# Side-chain swaps in an antibody Fv against AF_2093

The target is AF_2093, an uncharacterized protein from Archaeoglobus fulgidus.

Target sequence: MDVEIVEELSKMLAGRKAVTEEEIRRKAIRCALKIMGARLVGIDAELIEDVTCSLIDCPITLKSLHFSEKVKIGDVLFYHPHVIKPEKEDFEQAYFEYKQSKKFLDAFDIMREVTDRFFEGYEAEGRYMRKYTKDGRNYYAFFSTIDDTFEDVDIHLRMVDEVDGDYVVIVPTENELNPFLKFFKQYSEDAKRAGLKIWVVNPDEKTIDPFIGYPKDFRLLKGFKN

Starting Fv, numbered sequentially along each chain: VH: EVQLVESGGGLVKPGGSLRLSCAASGFTFRYYWMSWVRQAPGKGLEWVGRIKTKEDGGTTDYAAPVKGRFTISRDDSKNTLYLQMNSLKTEDTAVYYCTRSFDFSKGYPLDYWGQGTLVTVSS VL: DIVMTQSPDSLAVSLGERATINCKSSQSVLWSSDERNYLAWYQQKPGQPPKLLMYWASELEPGVPDRFSGSGSGAEFTLTISSLQAEDVAIYYCQQYYSTYTFGGGTKVEIK

Co-folded model of the target and the binder:
Amino acid sequence: MDVEIVEELSKMLAGRKAVTEEEIRRKAIRCALKIMGARLVGIDAELIEDVTCSLIDCPITLKSLHFSEKVKIGDVLFYHPHVIKPEKEDFEQAYFEYKQSKKFLDAFDIMREVTDRFFEGYEAEGRYMRKYTKDGRNYYAFFSTIDDTFEDVDIHLRMVDEVDGDYVVIVPTENELNPFLKFFKQYSEDAKRAGLKIWVVNPDEKTIDPFIGYPKDFRLLKGFKN
Amino acid sequence: EVQLVESGGGLVKPGGSLRLSCAASGFTFRYYWMSWVRQAPGKGLEWVGRIKTKEDGGTTDYAAPVKGRFTISRDDSKNTLYLQMNSLKTEDTAVYYCTRSFDFSKGYPLDYWGQGTLVTVSS
Amino acid sequence: DIVMTQSPDSLAVSLGERATINCKSSQSVLWSSDERNYLAWYQQKPGQPPKLLMYWASELEPGVPDRFSGSGSGAEFTLTISSLQAEDVAIYYCQQYYSTYTFGGGTKVEIK
Repeated sequence: MDVEIVEELSKMLAGRKAVTEEEIRRKAIRCALKIMGARLVGIDAELIEDVTCSLIDCPITLKSLHFSEKVKIGDVLFYHPHVIKPEKEDFEQAYFEYKQSKKFLDAFDIMREVTDRFFEGYEAEGRYMRKYTKDGRNYYAFFSTIDDTFEDVDIHLRMVDEVDGDYVVIVPTENELNPFLKFFKQYSEDAKRAGLKIWVVNPDEKTIDPFIGYPKDFRLLKGFKN
Repeated sequence: EVQLVESGGGLVKPGGSLRLSCAASGFTFRYYWMSWVRQAPGKGLEWVGRIKTKEDGGTTDYAAPVKGRFTISRDDSKNTLYLQMNSLKTEDTAVYYCTRSFDFSKGYPLDYWGQGTLVTVSS
Repeated sequence: DIVMTQSPDSLAVSLGERATINCKSSQSVLWSSDERNYLAWYQQKPGQPPKLLMYWASELEPGVPDRFSGSGSGAEFTLTISSLQAEDVAIYYCQQYYSTYTFGGGTKVEIK
């Protein structure tokens, strides 16, 4: 399982000459969802740490990318393959990904806190895929960004049918509205038809609002007004 | 093809006002800090001011000689940088360049420059 | 403000010979966090805008010929053109980007 995820992540990062640990971690979570689906609930915390470390420290497969060298630029630590010297453009790409990754990772604990509060009274299990259970009803929440959700839409559509309950993607607010408008224009009809839900957390206000889809249990609608 | 095209330069009397524009294309404008740099005829380069990205708070910094008189703004929906110049002085006479730096940690070099627009402040 | 001082103001060099331009800052532009010098060099040919040559004191901008090199650290820096070509006739500016931006006064390079 770790090997499959590491190999998928290596394909996602193919051709990259510079990355950050933050980007690796964010993308490891996405690869783990792709490979494991709902099984991610039971083992996701240790799995993501192991996968992340395998690309930087000790590879677990011969097909893995290995970003063994590090270089600090500004306040950011970059990693690159041995004997490859990244160029200015490579660091620019890595920094762009770093900012997206850091924004997600910094918002993650708050998104989980807000979502736990929304599902007050439910039993919660898991980290990056979090299962909420009450009275035989299950909600599976996956934490992401709207841009990553756009890239992964087919995976999320599959997850709607795969889980034994409701599936919702939780994303933080963005500085610009454009990523949400882009998703809405291209995928809102497909998402609504399939039953995919996407809810937005404002990490500063600690609010949660529906972007796509409402919970089937109407008693949960009160949670959106907090 | 990265392009930065300045416009709005011309002749203005001391104490007057002028607004410069810089139209950007060929790159993702919202990822870049933008600067104005000026060059008086036959003289060296002098940084005028900088506006950061919206992600970094959209804050501005100005060189001392222009602080309080010049205002930099940007419109990311139009890929355009602006310089509002008020209370103009003869020493403000220069070619004004629009230039960019990738939004990167502490700072980044100015890696592309427009052709410049001439501002002449004269009685 | 960090003051940037260039020397000489003007330099005449025979084709194929070495040109050396010096730049001093009034304070260090080396950032302890990454141990990098926030110093850039620009070339400006007559009637053209400046063009970035080098950044972080010694990193060559893509597309710039390798006869250009940069050295120095902290507060003293040097731009070297190892074998002057006709197209290298220009004014050269150093610039700090450690704390906002300031430029040196420029050095005019001519063919002797």

All structures and binding outcomes here are computed predictions about the interface, and none has been checked by experiment.

## 1. VL W31H

VL Trp31, in CDR-L1, rests against the target's loop residues Gly74 and Asp75. With histidine there, the prediction is about level with the starting design, which remains the parent.

The smaller ring makes no lasting target contact, but VH Lys106 gains a salt bridge to target Asp75, which may offset the loss.

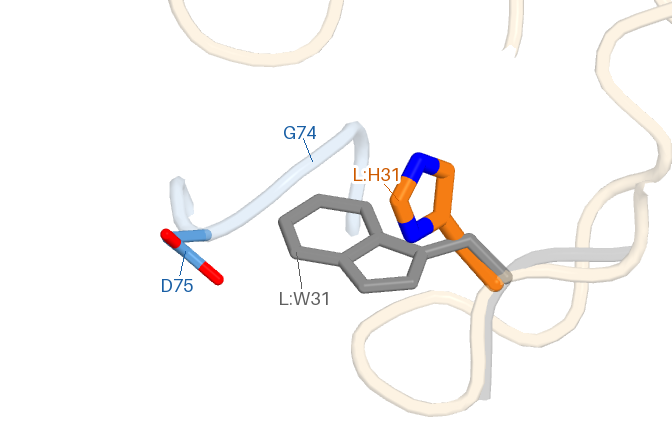
VL W31H near target Gly74 and Asp75, with the old side chain in gray, the new one in orange and target residues in blue. In every panel, a dashed line is a polar contact in that particular model; the text counts only contacts that most of the models share.

## 2. VL W31L

The same tryptophan, lying over target Gly74 and Asp75, becomes leucine. Predicted binding is essentially unchanged, and the parent stays.

Leucine keeps only the contact with target Gly74. The full bulk of tryptophan therefore seems unnecessary beside this loop.

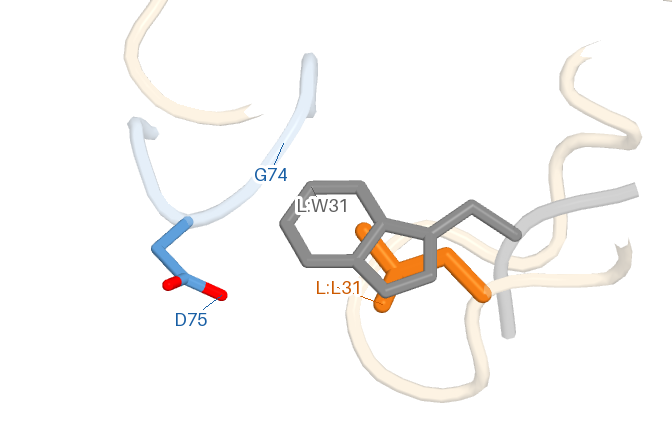
VL W31L beside target Gly74 and Asp75.

## 3. VL P62W

VL Pro62, in CDR-L2, just grazes target Lys88. Swapping it for tryptophan puts the variant far behind in the prediction, so proline stays.

The model cannot place this Fv reliably, leaving no contacts to interpret. The large, rigid ring may be hard to accommodate here.

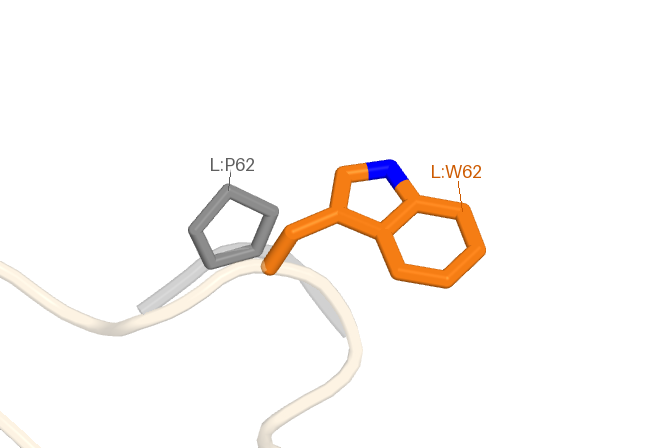
VL P62W with the old binder overlaid on the new pose and no target residue near enough to draw.

## 4. VL W31Y

Tyrosine now replaces VL Trp31 against target Gly74 and Asp75. This variant is predicted to bind more tightly and becomes the parent.

Tyrosine keeps both contacts and adds a hydrogen bond to target Asp75. Its advantage probably lies in pairing a ring that covers the loop with a hydroxyl that suits the carboxylate. Neither histidine nor leucine makes that bond.

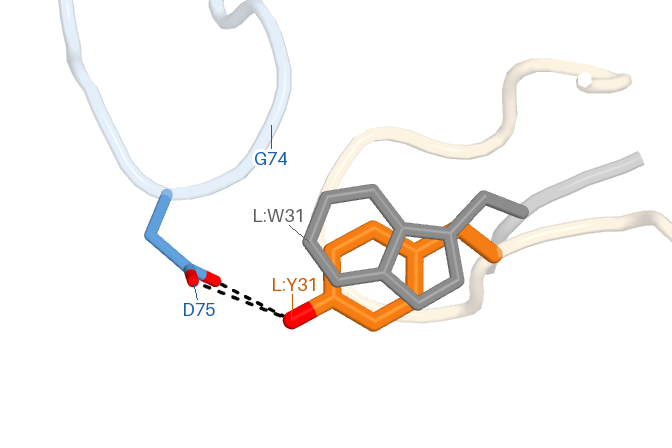
VL W31Y beside target Gly74 and Asp75.

## 5. VH Y108I

VH Tyr108, in CDR-H3, lies against Lys88 and Glu92 on a target helix and hydrogen-bonds to that glutamate. With isoleucine in its place, the Fv is predicted to bind more weakly, and the swap is dropped.

Isoleucine only brushes target Lys88. The short, branched side chain probably lacks the reach to cover this part of the helix, and it has no donor for target Glu92. VH Tyr32 picks up a hydrogen bond to that glutamate, apparently without making up the difference.

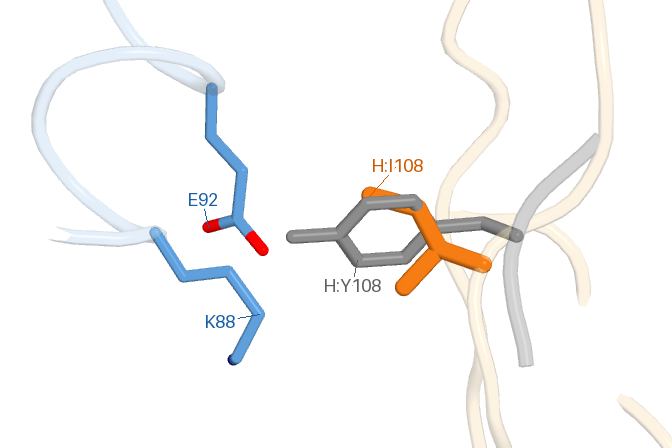
VH Y108I with target Lys88 and Glu92.

## 6. VH F102R

VH Phe102, also in CDR-H3, sits against target Glu92. The arginine variant is predicted to bind far more weakly, so the parent is kept.

No dependable arrangement of the complex emerges, so contacts cannot explain the result. The site may need an aromatic ring's shape: a nearby glutamate does not guarantee that a positive charge will help.

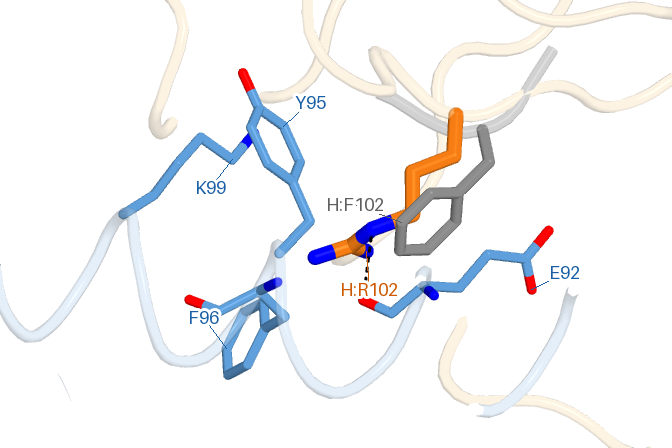
VH F102R with target Glu92, Tyr95, Phe96 and Lys99.

## 7. VH T53Y

VH Thr53, in CDR-H2, makes only glancing contact with target Lys99. Tyrosine leaves the prediction about where it was and is not carried forward.

The new side chain hydrogen-bonds to target Lys99, but VH Lys54 and VH Glu55 lose their packing against target Glu176 and Lys99, respectively. Gains and losses across the interface plausibly cancel.

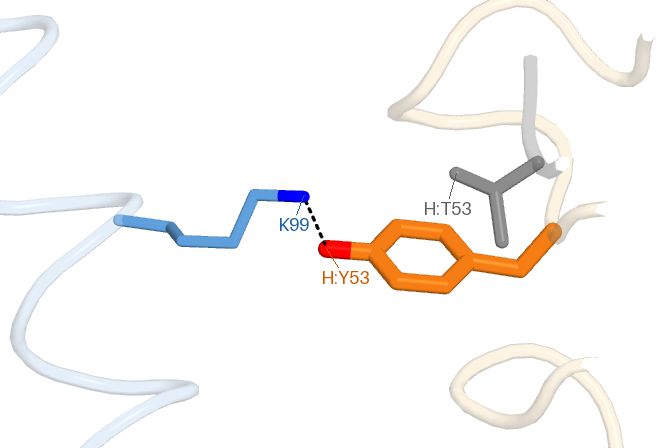
VH T53Y beside target Lys99.

## 8. VH F102Y

This swap adds a hydroxyl to VH Phe102, the ring resting on target Glu92. The variant comes out slightly ahead in the prediction and takes over as parent.

Tyrosine preserves the packing and adds a hydrogen bond to the backbone of target Glu92, which may account for the small gain. Taken with the arginine result, this suggests that polarity helps here when the ring is retained.

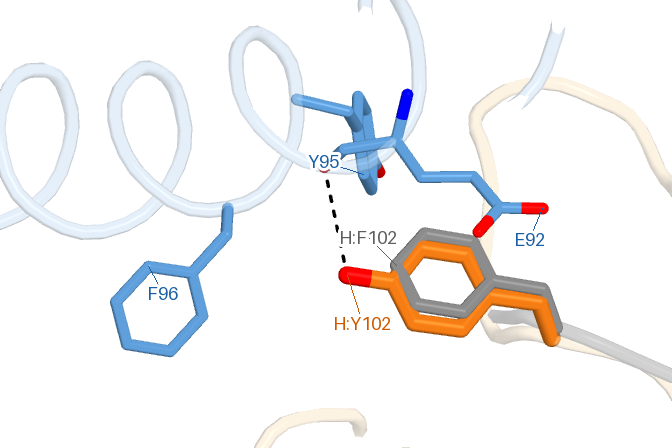
VH F102Y with target Glu92, Tyr95 and Phe96.

## 9. VL Y31H

VL Tyr31 covers target Gly74 and Asp75 and hydrogen-bonds to the latter. Histidine falls far behind in the prediction, and tyrosine stays.

The modelled complex is too uncertain to read. Losing tyrosine's packing and hydrogen bond may contribute, but the size of the drop is unexplained: variant 1 also has this histidine, lacks only VH F102Y, and roughly matches the start. A residue tolerated in one background may fare differently in another.

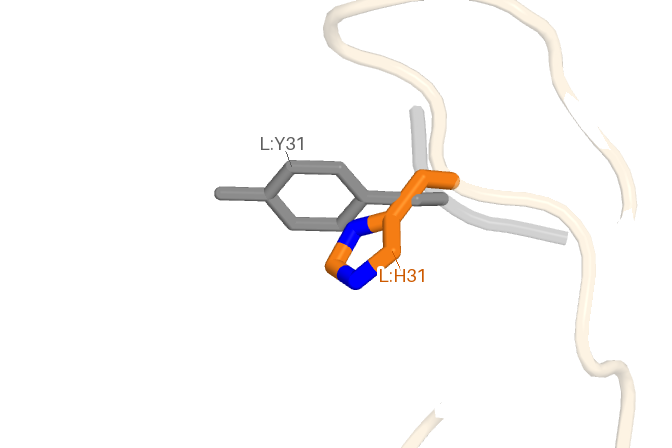
VL Y31H with the old binder overlaid on the new pose and no target residue near enough to draw.

## 10. VL D34T

VL Asp34, in CDR-L1, fits against target Lys72, Ile73 and Gly74 and hydrogen-bonds to the glycine's backbone. With threonine, predicted binding is much weaker, so the parent stands.

The Fv has no trustworthy placement on the target. One possibility is that threonine, branched close to its backbone and lacking a carboxylate, cannot reproduce aspartate's fit.

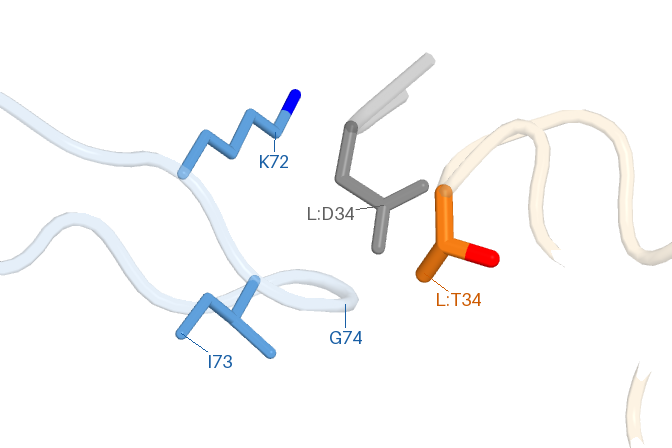
VL D34T with target Lys72, Ile73 and Gly74.

## 11. VL P62R

In the current parent, VL Pro62 has no persistent target contact. Replacing it with arginine gives a variant that is predicted to bind more tightly and becomes the new parent.

Arginine forms salt bridges with target Glu87 and Glu89. Since tryptophan fares so poorly at this position, the gain probably comes from a flexible, positive side chain reaching an acidic patch, more than from added size or the removal of proline.

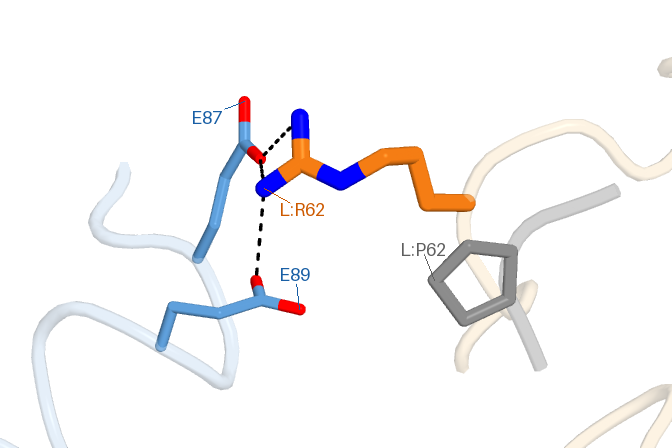
VL P62R with target Glu87 and Glu89.

## 12. VH Y108M

VH Tyr108 still lies against target Lys88 and Glu92, now hydrogen-bonding to the lysine's backbone as well as to the glutamate. Methionine comes out behind in the prediction and is set aside.

It keeps contact with target Lys88 but makes neither hydrogen bond, and VH Phe104 loses its packing against target Phe78 and Tyr95. As with isoleucine, hydrophobic character alone seems insufficient.

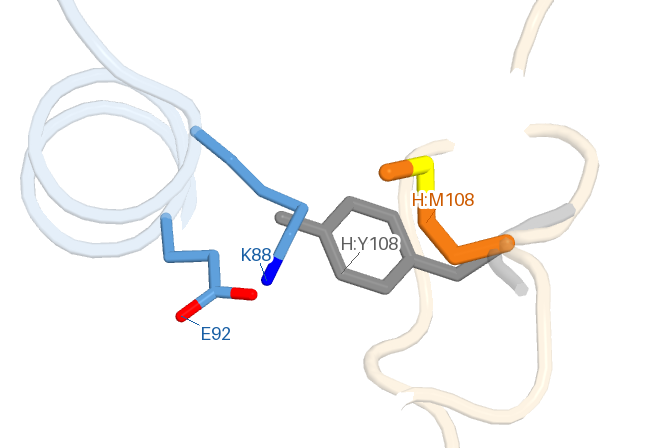
VH Y108M with target Lys88 and Glu92.

## 13. VH Y108W

Tryptophan replaces the same VH Tyr108, with its packing and hydrogen bonds at target Lys88 and Glu92. The variant is predicted to bind slightly more tightly and is adopted as the parent.

The indole touches both residues, keeps a hydrogen bond to target Glu92 and extends to target Ile73 and Phe91. An aromatic ring with a donor appears to be what separates tyrosine and tryptophan from isoleucine and methionine. The gain may be small because VH Phe104 loses contact with target Phe91 and VH Ser105 gives up hydrogen bonds to the target backbone.

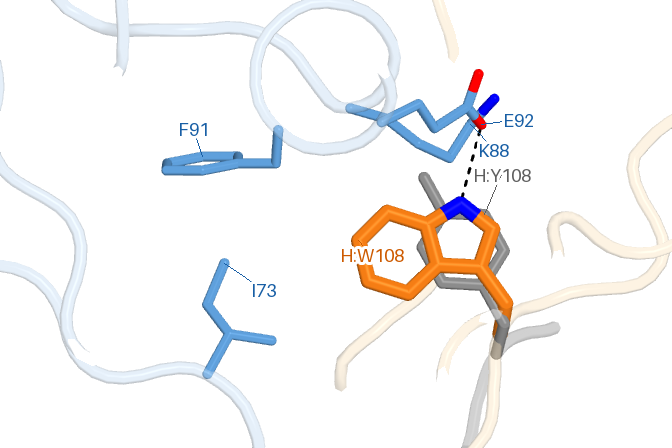
VH Y108W with target Ile73, Lys88, Phe91 and Glu92.

## 14. VL Y55E

VL Tyr55, a framework residue, leans on target Lys88. The glutamate variant is predicted to bind more weakly, and tyrosine is retained.

Glutamate still touches the lysine but forms no salt bridge with it. In the parent, VH Asp111 and VL Glu61 already pair with that lysine, so another acid may crowd negative charge together while sacrificing a broad ring.

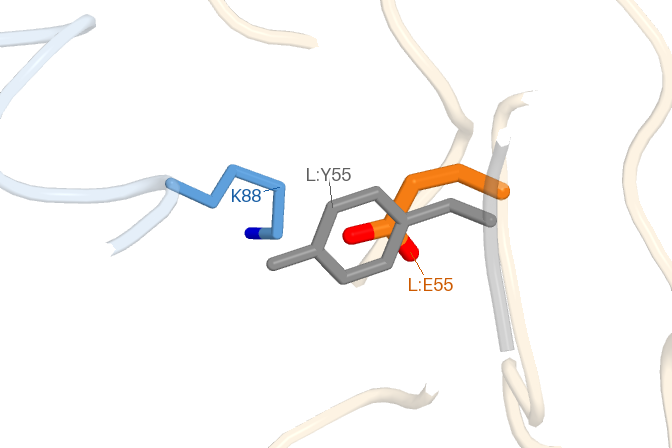
VL Y55E beside target Lys88.

## The resulting design

The best design is variant 13, carrying VH F102Y+Y108W and VL W31Y+P62R. It comes out far ahead of the start in the prediction, with a confidently modelled interface.

Its sequence: VH: EVQLVESGGGLVKPGGSLRLSCAASGFTFRYYWMSWVRQAPGKGLEWVGRIKTKEDGGTTDYAAPVKGRFTISRDDSKNTLYLQMNSLKTEDTAVYYCTRSYDFSKGWPLDYWGQGTLVTVSS VL: DIVMTQSPDSLAVSLGERATINCKSSQSVLYSSDERNYLAWYQQKPGQPPKLLMYWASELERGVPDRFSGSGSGAEFTLTISSLQAEDVAIYYCQQYYSTYTFGGGTKVEIK

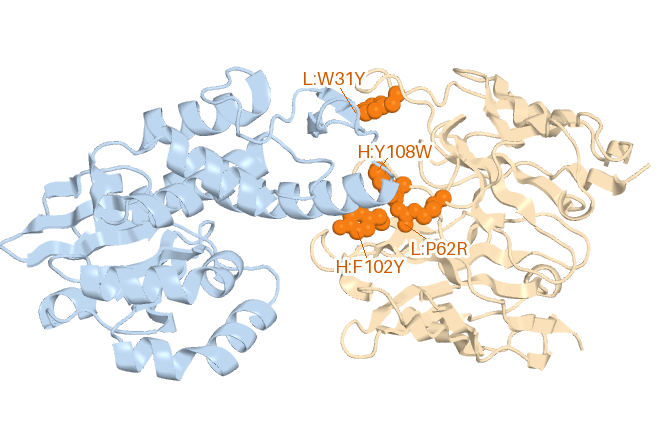
The whole final complex, with the target in pale blue, the binder in pale orange and side chains that differ from the start as orange spheres.

## What this target wants from a binder

Along the target helix bearing Lys88 and Glu92, the predictions favor aromatic side chains that can donate a hydrogen bond: tyrosine at VH 102, and tryptophan or, nearly as good, tyrosine at VH 108. At the target stretch from Lys72 to Asp75, they favor tyrosine at VL 31 and aspartate at VL 34. Target Glu87 and Glu89 suit arginine at VL 62.

The modelled interface also rests on VH Phe104, against target Ile73, Phe78 and Tyr95, and on binder carboxylates paired with target Lys85, Lys88 and Lys99, although no swap tests these directly.

The predictions argue against isoleucine or methionine at VH 108, tryptophan at VL 62, threonine at VL 34 and histidine in place of VL Tyr31. They also disfavor trading a packed ring for a seemingly complementary charge, as at VH 102 and VL 55.